Mutating a nanobody against an Acidithiobacillus glutaredoxin domain

The target was a glutaredoxin domain-containing protein from Acidithiobacillus: MLTVPETDITIYTTPCCTDCEAIKRYLQELGFQYIEQDASLPGVAEALEKHYGFRSVPLTVIGESFFCGTFAEQKPRIDEALSRREL

The starting nanobody, numbered sequentially along its chain: QVQLQESGGGLVQAGGSLRLSCAASERTLSYYNVGWFRQGPGKEREFAAAISFSGYRTYYADSVKGRFTISRDNDKNTVYLQMNSLKPDDTAVYYCAAGRPGRRRLRDFEKYIQYWGQGTQVTVSS

Predicted starting complex, target first:
């Protein structure tokens, strides 16, 4: 069954990524902790494609949900995913 | 720091309606879960309603379910409590409260409040 870890958020980022920084700042302001993974590293990019089917960043993973795109595109989905922990 | 200011309290007849507002100037509420508590004469302060930072989730005390509605307007940096079908037992000082969501659940809101308002009096006459 789907499990949403209340403590586990992972953000895949690259250096000099404005949207990556926006997502990190947003989560920090909300008081969420997260794990950052550098997707510019070859092993990480390959693992992303193998696991999720693409290599694009920023990639935000919350539980079993994942989102790509700009911060503006991801925000509604991030909000919903963070809110589902109440369910 | 977040400073909360309630408004909209007053005197209303039983069966009437009133809308409370909770605003934070110079600071955004959009990063916070926000809720309302009340303290009636001779009673302990009790939880009434809460809304998540995103607005997707709300949580109500059984005593106000179906009569009170909490909502938020992040563009106006304000949270509202619409109180309908008011009863004399709803007479209380109503307090706005805010806390960061983080890994916390909305139903546990009263356990992680960081900021309180000063309160606004609601009096419901028969």
């Amino acid at each position: 069954m789907l499990t949403v870890p209340e403590t586990d958020i992972t953000i895949y980022t690259t250096p000099c990524c404005t949207d990556c920084e926006a997502i990190k700042r947003y989560l920090q302001e909300l008081g969420f902790q997260y794990i950052e993974q550098d997707a510019s590293l070859p092993g990480v990019a390959e693992a992303l494609e193998k696991h999720y089917g693409f290599r694009s960043v920023p990639l935000t993973v919350i539980g079993e949900s994942f989102f790509c795109g700009t911060f503006a595109e991801q925000k509604p989905r991030i909000d919903e995913a963070l809110s589902r922990r109440e369910l | 720091q977040v400073q909360l200011q309630e408004s909209g309290g007053g005197l209303v007849q039983a069966g009437g309606s009133l809308r409370l507002s909770c605003a934070a100037s110079e600071r955004t509420l959009s990063y916070y879960n926000v809720g309302w508590f009340r303290q009636g004469p001779g009673k302990e302060r009790e939880f009434a309603a809460a809304i998540s930072f995103s607005g997707y989730r709300t949580y109500y005390a059984d005593s106000v379910k179906g009569r009170f509605t909490i909502s938020r307007d992040n563009d106006k940096n304000t949270v509202y409590l619409q109180m309908n079908s008011l009863k004399p037992d709803d007479t209380a000082v109503y307090y706005c409260a805010a806390g960061r969501p983080g890994r916390r659940r909305l139903r546990d809101f009263e356990k992680y409040i960081q900021y309180w308002g000063q309160g606004t009096q609601v009096t419901v006459s028969s």

All structures and binding effects described here were predicted by computer, and none was measured in a laboratory.

The first design was F53Y+R57L+P101W. The binder's F53, in CDR2, lay against target L30, D79 and L82, its R57 grazed target S83 and E86, and its P101, in CDR3, rested on target L30. Predicted binding was far weaker, so the starting nanobody remained the working design. The variant could not be placed reliably on the target. Altering two residues around L30 may have spoiled the fit, but no single mutation could be blamed.

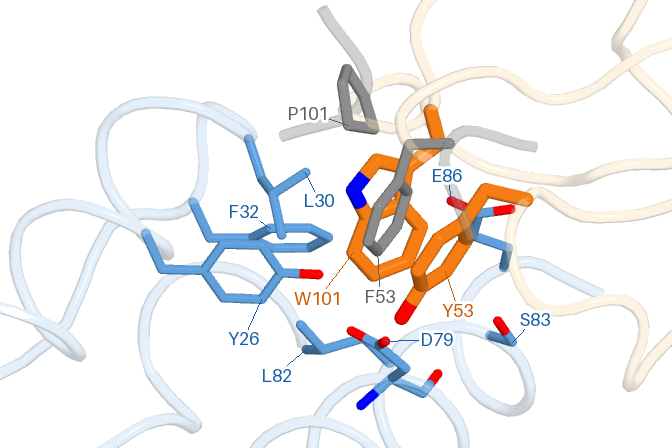
F53Y and P101W near target L30, D79 and L82, with old side chains in gray, new ones in orange and target residues in blue. Throughout, dashed lines are the polar contacts of just the one model drawn; some don't hold up in repeat predictions, and the text doesn't count them.

Y31W enlarged a CDR1 tyrosine that lay along Y26, E29 and L30 on a target helix. It scored below the working design and was dropped. The tryptophan kept Y26 and E29 but lost L30, and the binder's R103 lost target T7. The larger ring probably could not sit as snugly against the hydrophobic L30.

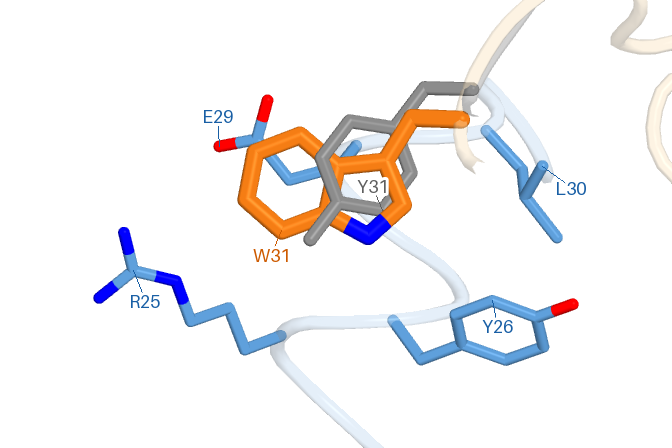
Y31W beside target Y26, E29 and L30.

Y31H+P101L+R105Y changed that same tyrosine, the proline on target L30, and a CDR3 arginine that brushed target E86. This design was far inferior by the score, and its position on the target was too uncertain to read contacts from. A smaller, more polar ring and the loss of a loop-stiffening proline were both plausible costs.

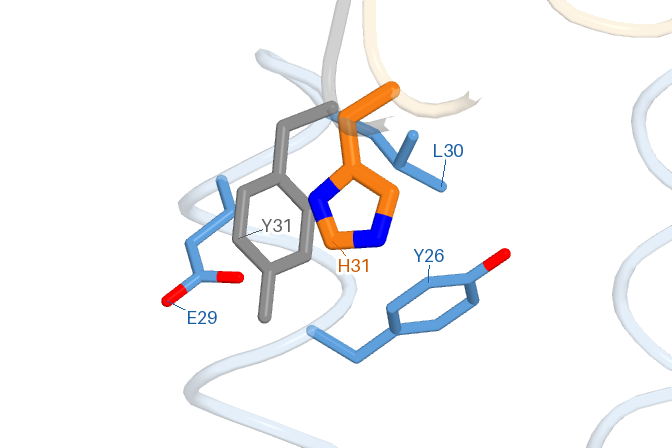
Y31H with target Y26, E29 and L30.

L106H replaced a CDR3 leucine that made only glancing contact with target E86. The mutation was predicted to stabilize the complex and entered the working design. The binder shifted, and H106 met L2 near the target's N terminus. Binder Y59, R100 and R104 gained contacts with target L87, L30 and E86, respectively, while R100 lost its salt bridge to target E29 and R103 left target E6 and T7. The benefit may have come from this repositioning as much as from the histidine itself.

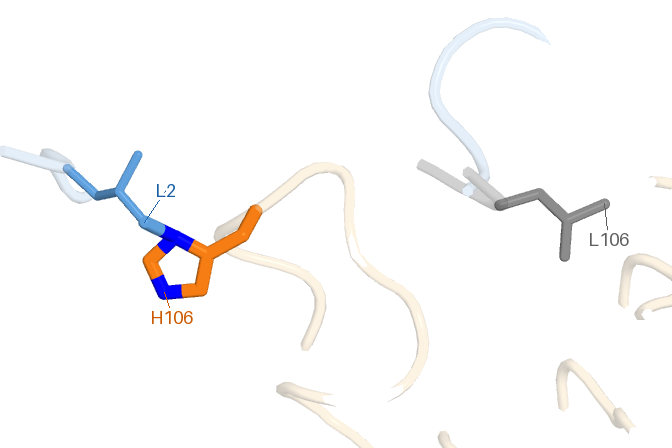
L106H and target L2, with the old binder superimposed on the new pose.

S54Q lengthened a CDR2 serine that touched target D79 and hydrogen-bonded to target S83. Predicted binding was weaker, and the serine stayed. The glutamine only skimmed those two residues, although binder R104 gained a hydrogen bond to the backbone of target L87. In this pose, the short serine seemed better matched to the distance to S83.

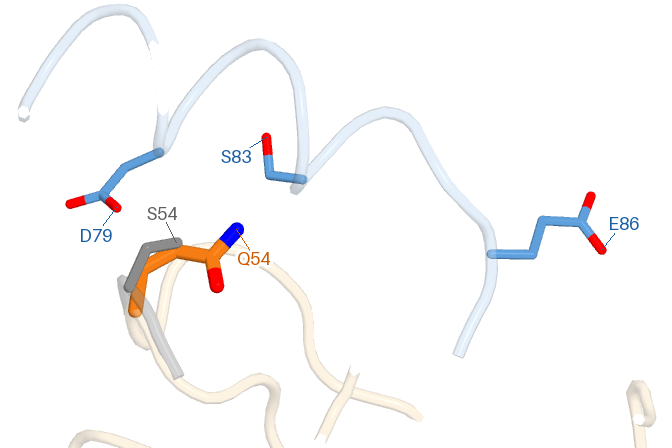
S54Q near target D79, S83 and E86.

Next came Y31I+Y56L+H106F. Binder Y31 covered target Y26, E29 and L30, Y56 in CDR2 lay across target D79, E80 and S83, and H106 touched target L2. The design scored far below the working design. I31 no longer reached Y26, and L56 no longer reached D79. F106 moved to target E86 and formed a backbone hydrogen bond, while binder R104 lost target E86 and L87. Swapping both tyrosines for smaller aliphatic residues likely left the target's helices less well covered.

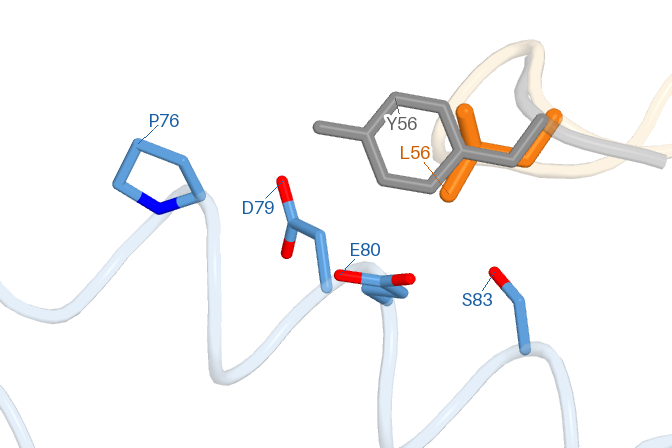
Y56L with target P76, D79, E80 and S83.

F53H altered only the phenylalanine, which by then contacted target L30, D79, L82 and E86. It was predicted to destabilize the complex severely, and no dependable binding position emerged. Histidine is aromatic but much more polar, so the result suggested that the two target leucines needed a hydrophobic partner.

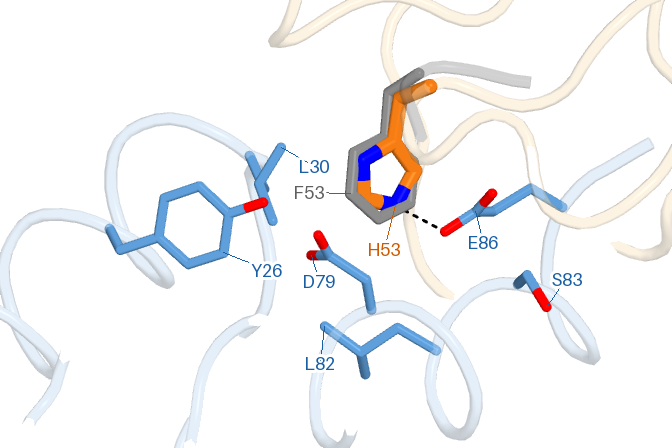
F53H among target Y26, L30, D79, L82 and E86.

I113V trimmed a methyl group from a CDR3 residue with no lasting target contact. The variant was superior by the score and became the working design, which now carried L106H+I113V. The valine did not engage the target either, but binder R105 gained a salt bridge to target E6, and R107 formed a backbone hydrogen bond with target L2. The effect was presumably indirect, perhaps through the way CDR3 folded.

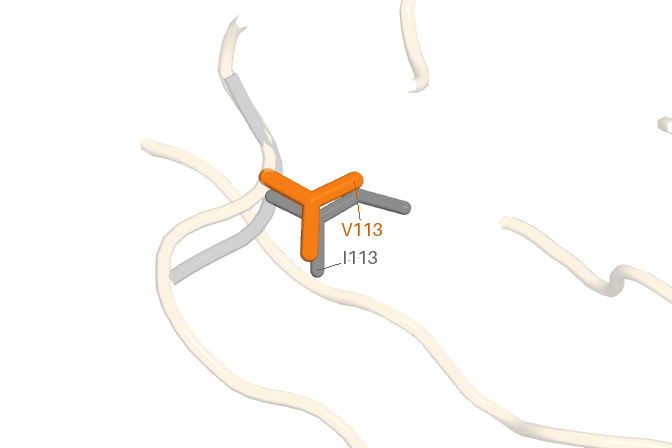
I113V, with no target residue close enough to be drawn.

S54Q was then tried on this background, where the serine still touched target D79 and hydrogen-bonded to S83. It scored below the working design and was discarded. Q54 rested on D79 without a hydrogen bond to S83. Binder F53 and Y56 gained contact with S83, but H106 and R107 lost their hold on target L2. As before, the glutamine appeared to give up a hydrogen bond without making one of its own.

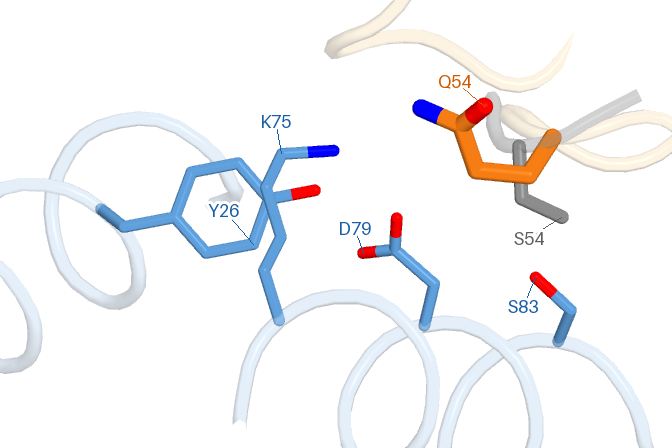
S54Q with target K75, D79 and S83.

In Y56W+R57A+H106I, the original binder residues were a tyrosine on target D79 and E80, an arginine grazing target S83 and R84, and the histidine on target L2. Predicted binding was much weaker. The binder shifted, W56 traded D79 for S83, and A57 and I106 made only faint contacts with the target's tail. Binder R103 gained a salt bridge to target D8 but also came close to the positively charged target R85. That repulsion may have contributed, along with lost contacts from binder Y59, R100 and P101.

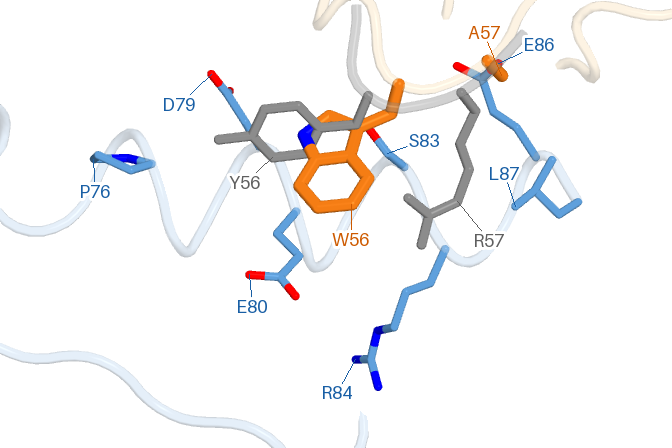
Y56W and R57A near target D79, E80, S83, E86 and L87.

Y31I+G99A+H106L changed the tyrosine on target Y26, E29 and L30, a CDR3 glycine with no steady target contact, and the histidine on target L2. The combination was far inferior by the score. I31 again missed Y26, and neither A99 nor L106 held onto the target. The pose moved, and among other losses the salt bridge from binder R27 to target E29 broke. Thinner coverage of that helix was a possible cause, though the three mutations could not be separated.

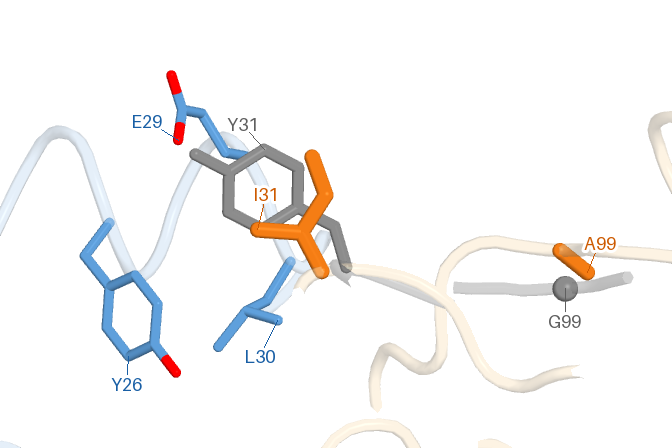
Y31I and G99A with target Y26, E29 and L30.

Y31I+Y56R+H106F replaced the tyrosine on target Y26, E29 and L30, the tyrosine on target D79 and E80, and the histidine on target L2. It was predicted to destabilize the complex greatly. R56 kept both acidic neighbors and hydrogen-bonded to the backbone of target P76, but formed no salt bridge. F106 bonded to the backbone of target E86. Meanwhile I31 lacked Y26, the R27 salt bridge broke, and binder R100 left target L30. Those losses, also seen in the previous design, may have outweighed the new bonds.

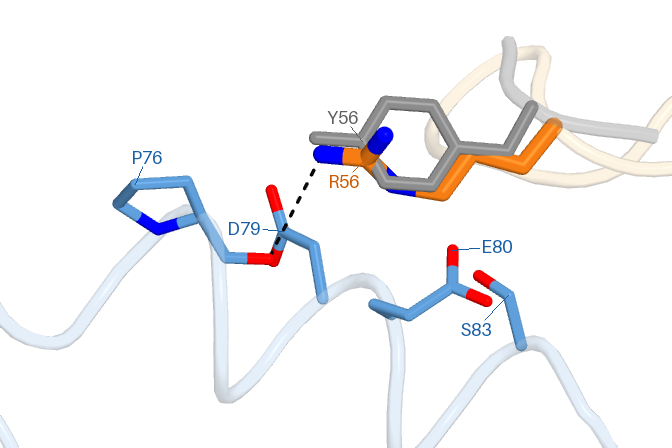
Y56R beside target P76, D79, E80 and S83.

Y31Q+N33R+R57Q changed the CDR1 tyrosine on target Y26, E29 and L30, a CDR1 asparagine hydrogen-bonded to target E86, and the arginine skimming target S83 and R84. It scored far below the working design, with no trustworthy placement on the target. An arginine might seem a natural partner for E86, but it could have been too long for the space, and glutamine offered no ring to cover the helix.

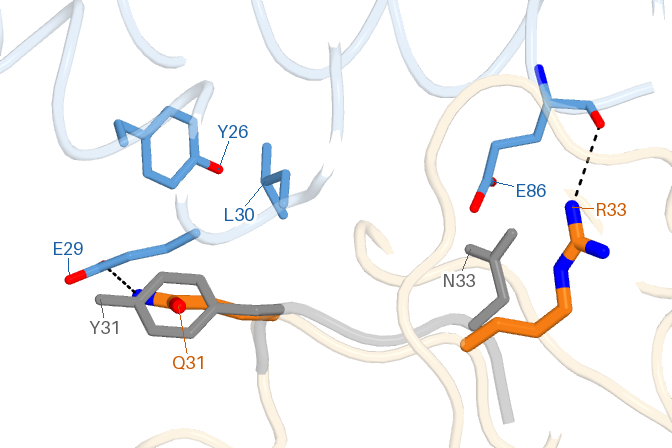
Y31Q and N33R near target Y26, E29, L30 and E86.

F53E+Y56F+H106L altered the phenylalanine on target L30, D79, L82 and E86, the tyrosine on target D79 and E80, and the histidine on target L2. Predicted binding fell to a far weaker level, and the binder's position was unresolved. F53E was the likeliest culprit, since it put a negative charge among leucines and acidic residues, but it was not tested alone.

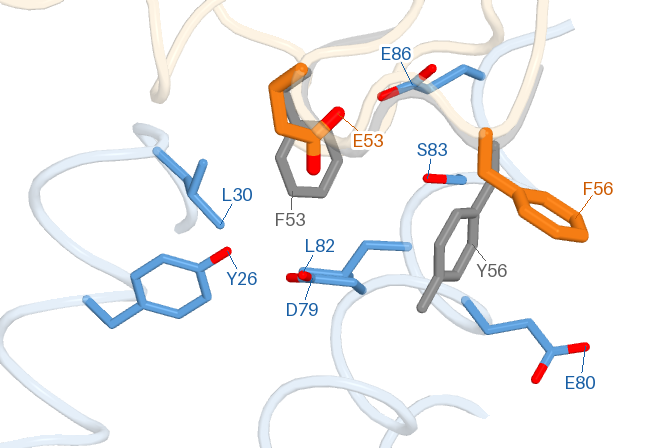
F53E and Y56F on the earlier design's pose, with target L30, D79, E80, L82 and E86.

S54Q+R103G+H106L replaced the serine that touched target D79 and bonded to S83, a CDR3 arginine that only brushed target G31, and the histidine on target L2. The combination was predicted to stabilize the complex and became the working design. In a shifted pose, Q54 hydrogen-bonded to target E86 and to the backbone of D79. Binder S52 also bonded to E86, L106 paired with its backbone, and G103 lightly touched target F32. Some contacts went, including binder F53 with target D79 and Y59 with target L87. Since S54Q alone had twice scored lower, it probably needed the new pose to find partners. The glycine's flexibility may have allowed that shift, but its role was not isolated.

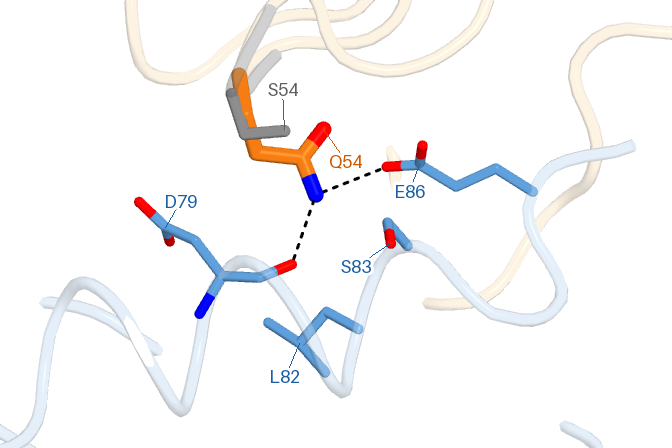
S54Q with target D79, L82, S83 and E86.

F53D swapped the phenylalanine, now resting on target L30 and L82, for aspartate. The design was far inferior by the score and could not be positioned with confidence, so F53 stayed. A short, charged side chain could hardly cover two leucines, and the acidic target residues nearby probably repelled it.

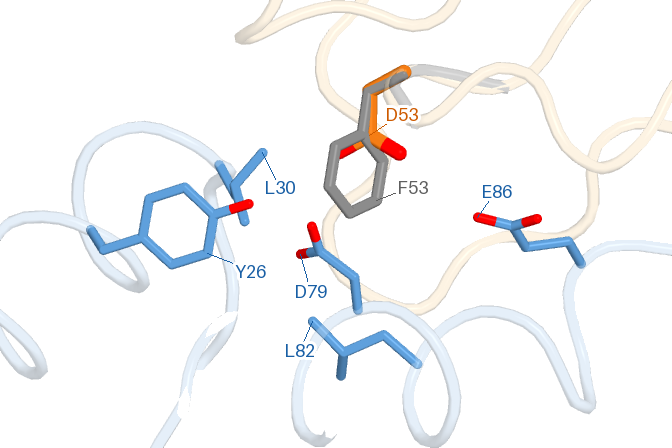
F53D on the earlier design's pose, with target L30, D79, L82 and E86.

The best design overall carried S54Q+R103G+I113V, with position 106 back at its original leucine. It scored far above the starting nanobody, and its interface was predicted with confidence.

Its sequence was: QVQLQESGGGLVQAGGSLRLSCAASERTLSYYNVGWFRQGPGKEREFAAAISFQGYRTYYADSVKGRFTISRDNDKNTVYLQMNSLKPDDTAVYYCAAGRPGGRRLRDFEKYVQYWGQGTQVTVSS

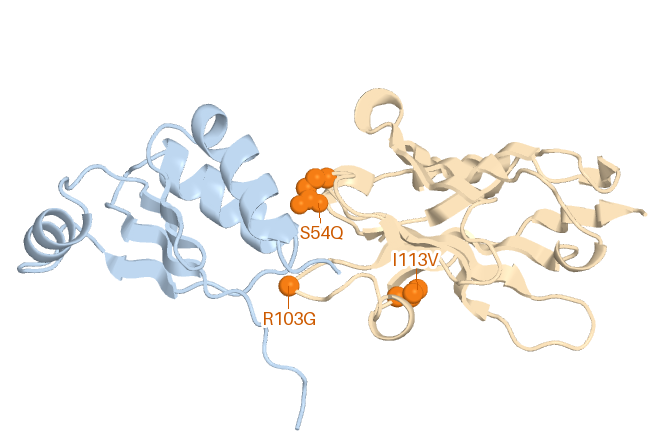
The final complex, with the target in pale blue, the binder in pale orange and side chains that differ from the start as orange spheres.

Against this target, the predictions favored hydrophobic cover for L30 and L82. Binder F53 spanned both, and Y31, P101 and a backbone hydrogen bond from G102 surrounded L30. They also favored tyrosine at binder position 31, along target Y26 and E29, with R100 supplying a salt bridge to E29. Binder Y56 covered target D79, E80 and S83, although it was only ever replaced alongside other mutations.

At the target's tail, the predictions favored hydrogen-bonding partners. Binder S52, Q54 and the backbone of L106 engaged E86, while R57 and R107 bonded to the backbone of target S83 and L87. Glutamine at 54 was favored only together with G103 and L106, and valine at 113 appeared to help from outside the interface. The clearest things to avoid were polar or acidic residues at binder position 53 and tryptophan at 31. Smaller residues at 31 also appeared only in designs that scored far lower, though always in company with other mutations.